# Substitutions in a minibinder against a nicotinamide-nucleotide amidohydrolase family protein

The target was a nicotinamide-nucleotide amidohydrolase family protein from Gammaproteobacteria.

Target sequence: MRLARSRLCAEAVHRLAEQAKALGQTLVEQNLQLVLAESCTGGWVAKVCTDVPGSSQWLDYGIVSYSNSAKERLLGVSQKTLESKGAVSKETALEMAHGAIAGQPDRLAIAITGIAGPGGGSAEKPVGLVWFAWVLDGHWADAESVIFKGNRENIRQSSVEFALKGALDRVMNLKIR

Starting binder: MRIIRVRFQDREFLVRVDDNGNTKTYYWAKDGTIYDVIVDKDGKVWLKNDDTGEEEEAEIISE

This is the structural model for those sequences.
């Protein structure tokens, strides 16, 4: 049991590292940099990205906006959005991503805000609900939610993987030589 | 998945459409207004103002 769990954790670490490496290679090829706005993932996306040697070529910065006040002050998320839609919403994720870009050109933003649990859920927004945004000015501003299963670590890890896959899928179609 | 290049107001952007004809793309206007993007069954692209609910047709540049 404990040995099988250890091997599964190692496989997840390897998979995330491969995703980050692929994303970084694509970003460099497209002359883009990555910016991050994390909440429930607590900097895990940034950590996975910085594990890749040479990531300073494509990762610009990550902002961990764990409180509503941080979302407002650091990312410009409006107080009305937080009050009317909540921190875990389409609108907040999009505002977090746009705030992370801060008007800079050639930046892909990933925003993640969700309810990793075990508490904090409601009938309308259950534990496991995570909103994502992927924004590249002049191309698209996409948002999507998923309700992940599992414990707090499972939800956070799945969120990291989903964010990286979503980013890679979106920039792979932008390869231009 | 397919990508539609669209012009609305003074900007172009890309709409990503899945195999079921749905999109998760939004338009963020300079004034901060968010528009839902709707691709209808005739292939036309509409932008719905989140604040007013009004819909305007966008110009398709390429598919």
């Amino acid at each position: 049991m404990r040995l099988a769990r250890s091997r599964l954790c190692a496989e997840a670490v390897h998979r995330l590292a491969e995703q980050a490496k692929a994303l970084g290679q694509t970003l460099v090829e497209q002359n883009l940099q990555l910016v991050l706005a994390e909440s429930c993932t607590g900097g895990w996306v940034a950590k996975v990205c910085t594990d890749v040697p040479g990531s300073s070529q494509w990762l610009d910065y990550g902002i961990v906006s764990y409180s509503n006040s941080a979302k407002e002050r650091l990312l410009g998320v409006s107080q009305k959005t937080l009050e009317s839609k909540g921190a875990v919403s389409k609108e907040t994720a999009l505002e977090m991503a746009h705030g992370a870009i801060a008007g800079q050109p050639d930046r892909l933003a990933i925003a993640i805000t969700g309810i990793a649990g075990p508490g904090g859920g409601s009938a309308e927004k259950p534990v496991g609900l995570v909103w994502f945004a992927w924004v590249l000015d002049g191309h698209w501003a996409d948002a999507e939610s998923v309700i992940f299963k599992g414990n707090r670590e499972n939800i956070r890890q799945s969120s990291v993987e989903f964010a990286l896959k979503g980013a890679l899928d979106r920039v792979m179609n932008l390869k231009i030589r | 998945m397919r990508i539609i290049r669209v012009r609305f107001q003074d900007r172009e952007f890309l709409v990503r459409v899945d195999d079921n004809g749905n999109t998760k793309t939004y338009y963020w206007a300079k004034d901060g207004t968010i528009y839902d993007v709707i691709v209808d069954k005739d292939g036309k692209v509409w932008l719905k103002n989140d604040d007013t609910g009004e819909e305007e047709e966008a110009e398709i540049i390429s598919e």

Every structure here was predicted, and the binding outcomes were computed from those structures rather than measured.

## Trial 1: Tyr26→Met and Asp36→Trp

Tyr26, on the binder's third strand, lay against target Lys90, Leu94 and Ala143 and made a backbone hydrogen bond to Ala141. Binder Asp36, on the fourth strand, formed a salt bridge with Lys90. Substituting methionine and tryptophan gave a far poorer predicted binder, with no reliable placement. Losing either the ring or the charge could explain it.

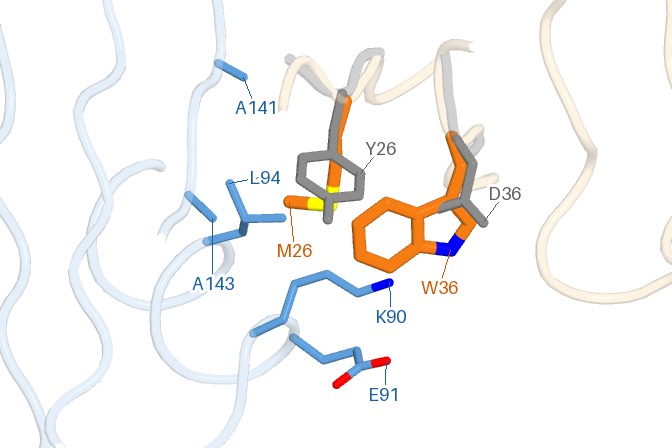
Tyr26→Met and Asp36→Trp overlaid on the earlier pose, with old side chains gray, new ones orange, and target Lys90, Leu94 and Ala143 blue. These views use one predicted model apiece and draw its polar contacts as dashes; the discussion ignores those that don't recur across predictions.

## Trial 2: Thr25→Gln and Glu55→Val

Binder Thr25, on the third strand, hydrogen-bonded to target Asp142, while Glu55, on the binder's sixth strand, had no consistent contact. The predicted effect was strongly negative. No dependable complex emerged, perhaps because glutamine was too long for that bond, though the valine may have contributed.

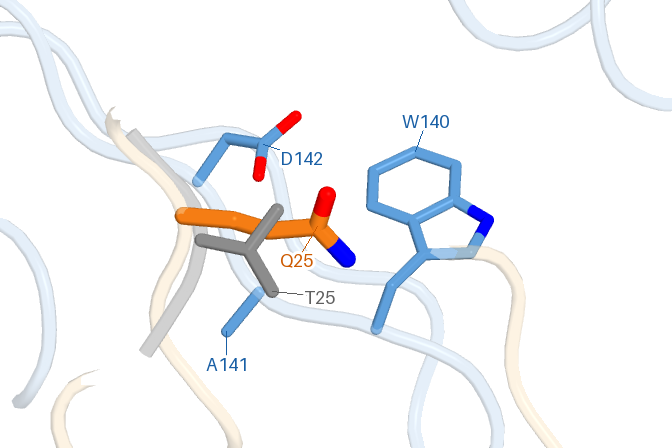
Thr25→Gln beside target Trp140, Ala141 and Asp142.

## Trial 3: Tyr26→Leu

This substitution alone replaced the ring lying against target Lys90, Leu94 and Ala143. The variant was a much poorer predicted binder and could not be placed confidently. Hydrophobicity alone seemed insufficient, suggesting a need for a flat aromatic face.

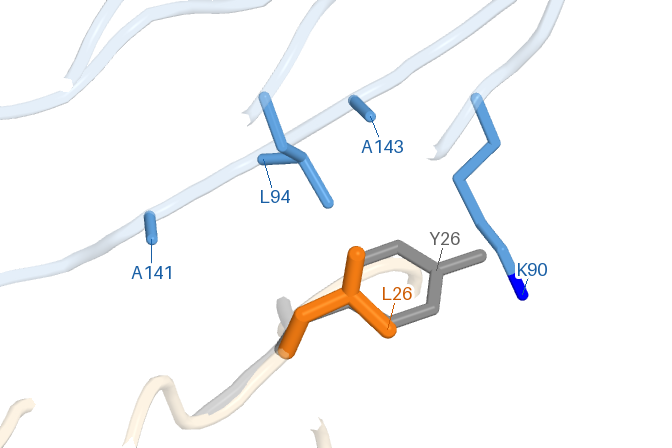
Tyr26→Leu overlaid on the earlier pose, near target Lys90, Leu94 and Ala143.

## Trial 4: Leu14→Asn and Trp28→Ser

Binder Leu14, on the second strand, touched target His139 and Trp140, bonding to the His139 backbone. Binder Trp28, on the third, covered Leu94, Glu95 and His98 of a target helix. Making both polar had a large negative predicted effect. The pose became uncertain, plausibly because two hydrophobic contacts went at once.

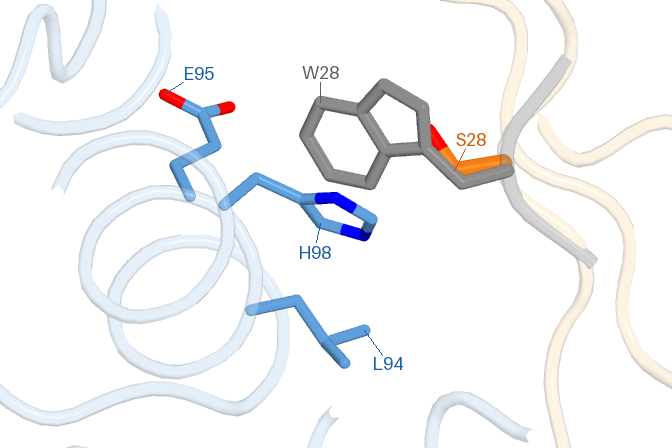
Trp28→Ser overlaid on the earlier pose, facing target Leu94, Glu95 and His98.

## Trial 5: Trp28→Leu

Here leucine replaced the indole resting on target Leu94, Glu95 and His98. This was a better predicted binder and became the running best. Leucine kept His98 and reached Val135 on a target strand, so its compact side chain probably fitted better between helix and sheet.

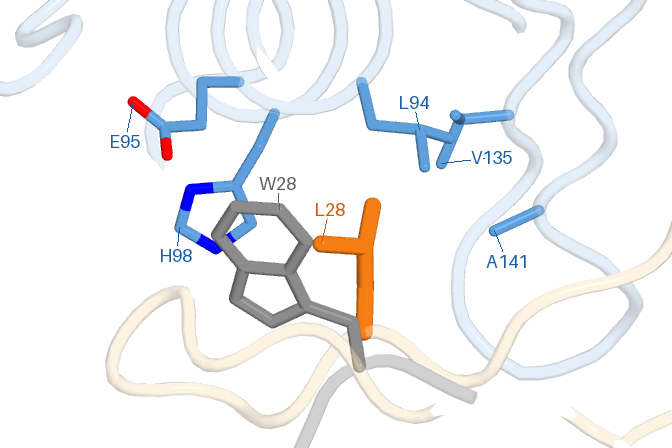
Trp28→Leu among target Leu94, His98 and Val135.

## Trial 6: Tyr26→Phe and Asp50→Ser

Binder Tyr26 still met target Lys90, Leu94 and Ala143. Asp50, in a binder loop, paired with target Lys90 but also sat near the negatively charged Glu91. The predicted effect was positive, and both substitutions were carried forward.

Phenylalanine preserved the tyrosine's contacts, while Ser50 made no lasting ones. Binder Ile3, Leu14 and Arg16 gained contact with target Leu174. Leu14 stopped packing against target His139, and Arg16 lost its bridge to target Asp142 and its packing against Arg170. The hydroxyl looked dispensable, and relieving repulsion may have helped, but neither substitution was tested alone.

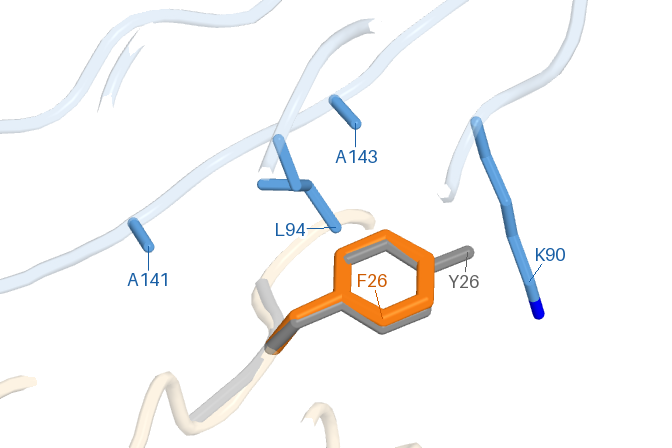
Tyr26→Phe against target Lys90, Leu94 and Ala143.

## Trial 7: Thr25→Val and Leu28→Phe

Binder Thr25 bonded to target Asp142, and binder Leu28 now touched target Val135 and Ala141. The pair of substitutions made a far poorer predicted binder, lacking a convincing pose. Valine's missing hydroxyl was a plausible cause. Phenylalanine may also have fitted badly, although the larger tryptophan had been accommodated there.

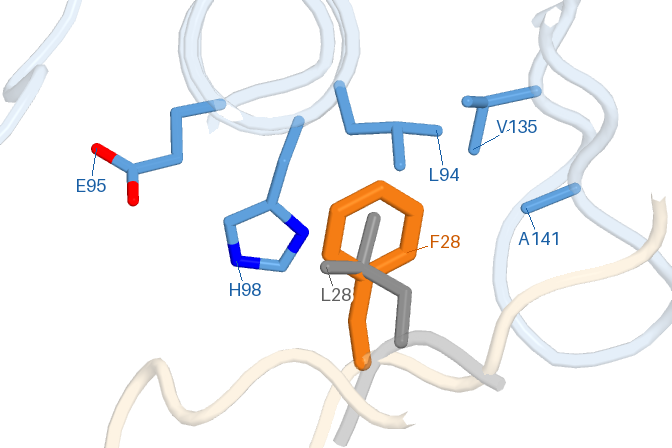
Leu28→Phe near target Leu94, Val135 and Ala141.

## Trial 8: Thr25→Ser and Tyr27→Phe

Binder Thr25 held target Asp142, whereas its strand neighbour Tyr27 had no regular target partner. The predicted effect was positive, making this the running best. Serine kept the hydrogen bond, Phe27 stayed out of contact, and binder Lys24 gained a salt bridge to target Glu144. A subtle strand adjustment might explain the gain, and either substitution could have caused it.

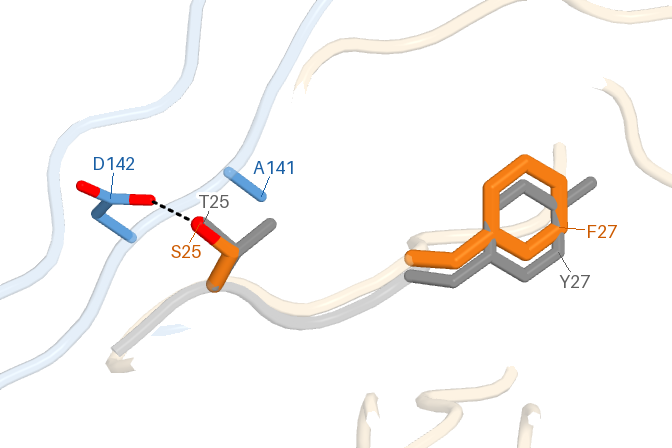
Thr25→Ser and Tyr27→Phe with target Ala141 and Asp142.

## Trial 9: Phe26→Trp

Binder Phe26 sat against target Lys90, Leu94 and Ala143. Enlarging its ring had a strongly negative predicted effect. Tryptophan kept Lys90, Leu94 and the backbone bond but traded Ala143 for Asp142, which also regained its bridge to binder Arg16. The indole was probably too large to seat the same way.

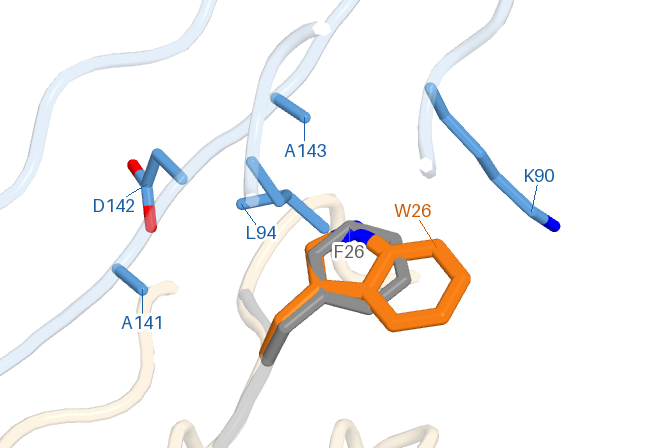
Phe26→Trp among target Lys90, Leu94, Asp142 and Ala143.

## Trial 10: Glu12→Leu and Phe26→Asp

Binder Glu12, on the second strand, only grazed target Gly138 and His139, while binder Phe26 occupied the aromatic site. The result was a much poorer predicted binder with no settled pose. Putting a carboxylate against target Leu94 and Ala143 seemed the likelier problem, though it was not isolated.

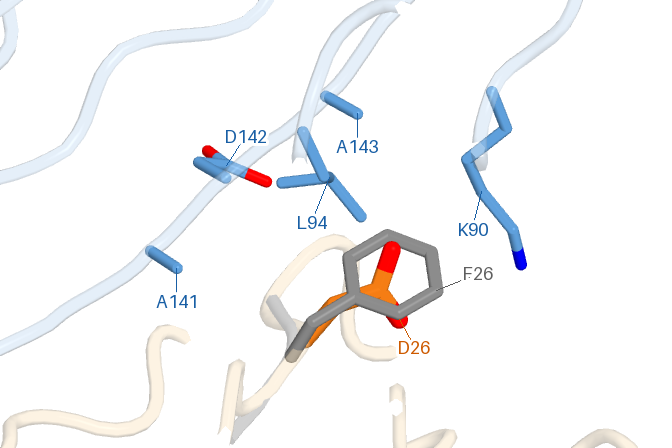
Phe26→Asp near target Lys90, Leu94 and Ala143.

## Trial 11: Arg5→Glu and Arg16→Trp

Binder Arg5, on the first strand, had no stable contact. Arg16, on the second, bridged to target Asp169 and touched Leu174, close to the like-charged Arg170. The predicted effect was large and negative. Glu5 paired with target Arg177, and Trp16 lay against target Arg170, Asn173 and Leu174. These gains apparently could not replace the Asp169 bridge, although the charge reversal may have had its own cost.

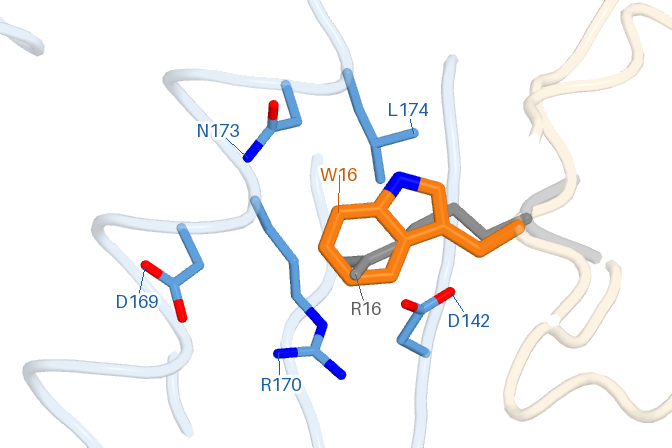
Arg16→Trp beside target Asp169, Arg170, Asn173 and Leu174.

## Trial 12: Ser25→Glu

Binder Ser25 hydrogen-bonded to target Asp142. With glutamate there, the design was a far poorer predicted binder and had no trustworthy placement. The longer, acidic side chain presumably repelled the aspartate.

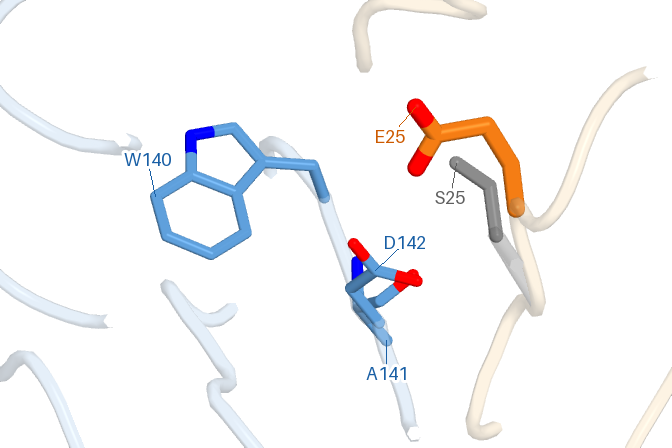
Ser25→Glu beside target Trp140 and Asp142.

## Trial 13: Arg11→Tyr and Arg16→Lys

On the binder's second strand, Arg11 brushed target Gly138, and Arg16 engaged target Asp169 and Leu174. Together the substitutions had a strongly negative predicted effect. Tyr11 found no steady partner, and Lys16 bridged to target Asp142 instead, still near Arg170. Lysine may have lacked arginine's reach, but the tyrosine could share the blame.

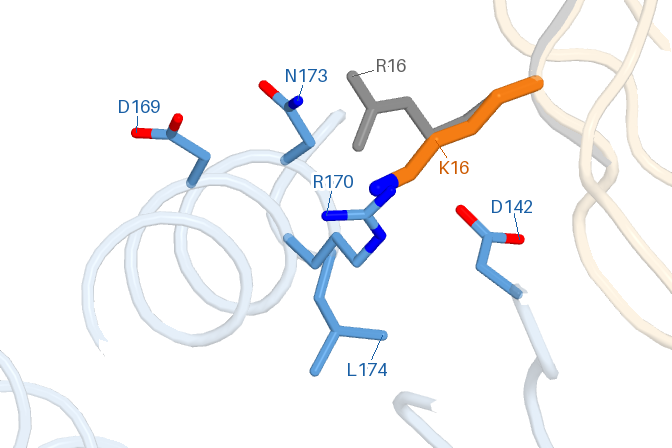
Arg16→Lys among target Asp142, Asp169, Arg170 and Leu174.

## Trial 14: Arg11→Tyr and Asp36→Trp

Binder Arg11 skimmed target Gly138, and binder Asp36 paired with target Lys90. Replacing both gave a poorer predicted binder. Tyr11 again made no steady contact, and Trp36 only grazed target Glu91, probably a poor exchange for the salt bridge, though the two effects were not separated.

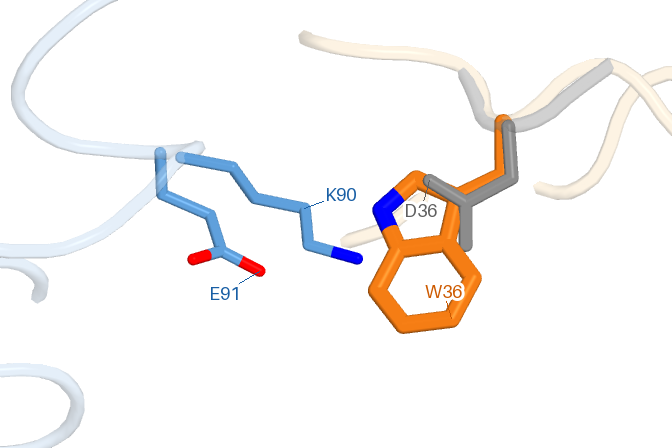
Asp36→Trp near target Lys90 and Glu91.

## Trial 15: Leu28→Ser

In the running best, Leu28 nestled against target Leu94, Val135 and Ala141. Serine's predicted effect was strongly negative. It touched and hydrogen-bonded to target His98, but the nonpolar contacts disappeared, as did binder Lys24's bridge to target Glu144. Filling this hydrophobic patch seemed worth more than a hydrogen bond.

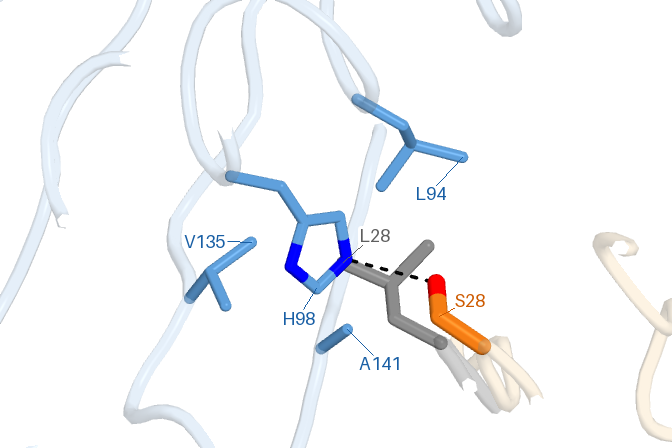
Leu28→Ser with target Leu94, His98, Val135 and Ala141.

## Trial 16: Ser25→Thr and Leu28→Lys

Binder Ser25 bonded to target Asp142, while binder Leu28 filled the hydrophobic patch. This variant was a much poorer predicted binder. Threonine kept the bond, but lysine touched only target His98. Binder Ile3 and Leu14 lost target Leu174, and binder Arg16 moved from target Asp169 to Asp142 and Arg170. Since threonine had been tolerated earlier, a charge at the nonpolar patch was the likelier cause.

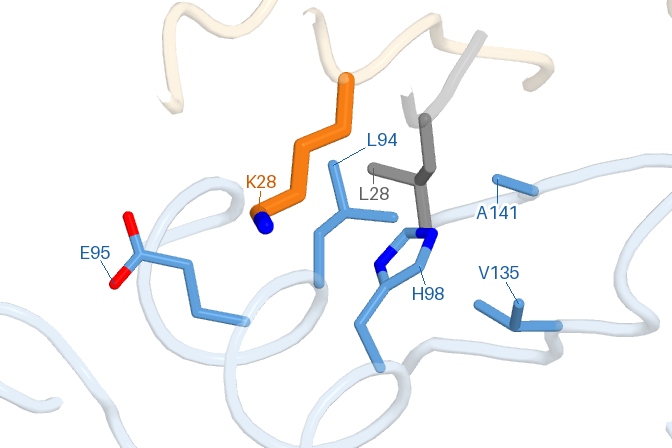
Leu28→Lys near target Leu94, His98 and Val135.

## Trial 17: Arg16→Gly and Lys24→Asp

Binder Arg16 held target Asp169 and Leu174. Lys24, in a binder loop, paired with target Glu144 and made a backbone bond to Ala143. The predicted effect was heavily negative, and no pose was reliable. Neither new residue could keep its predecessor's salt bridge, and aspartate may also have repelled Glu144.

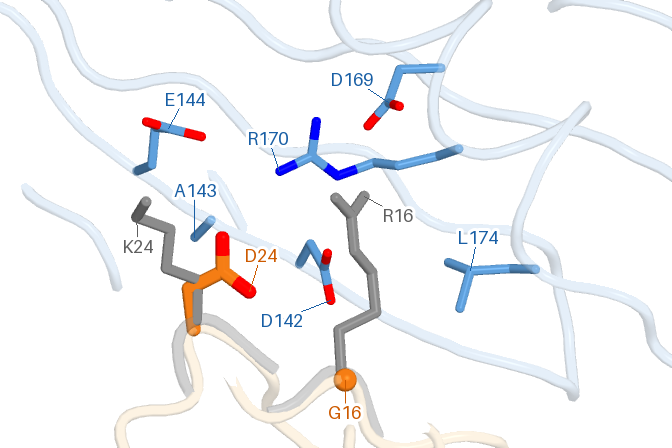
Lys24→Asp and Arg16→Gly overlaid on the earlier pose, near target Glu144, Asp169 and Leu174.

## The final design and what the target wants

The design from trial 8 was the overall best, a far better predicted binder than the start, with a confidently modelled interface. It carried Thr25→Ser, Tyr26→Phe, Tyr27→Phe, Trp28→Leu and Asp50→Ser.

Final binder: MRIIRVRFQDREFLVRVDDNGNTKSFFLAKDGTIYDVIVDKDGKVWLKNSDTGEEEEAEIISE

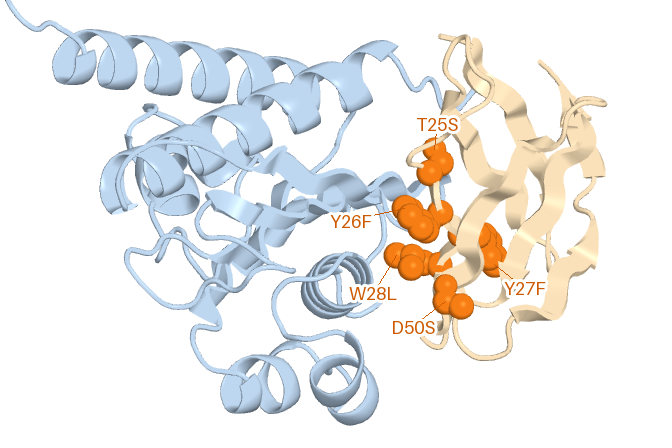
The final complex, with the target pale blue, the binder pale orange and the side chains that differ from the start as orange spheres.

The predictions favored a binder whose backbone at positions 14, 26 and 24 bonded to target His139, Ala141 and Ala143. Along the binder's third strand they favored a small hydroxyl side chain at 25 for target Asp142, a six-membered aromatic ring at 26 for Lys90, Leu94 and Ala143, and leucine at 28 for Leu94, Val135 and Ala141.

On the weaker evidence of paired substitutions, they also favored keeping binder Leu14 against target Trp140 and Leu174, and binder Arg16, Lys24 and Asp36 opposite target Asp169, Glu144 and Lys90, respectively. They argued against an acid at 25, a nonaromatic or oversized residue at 26, a polar one at 28, and trading those salt bridges for bulk.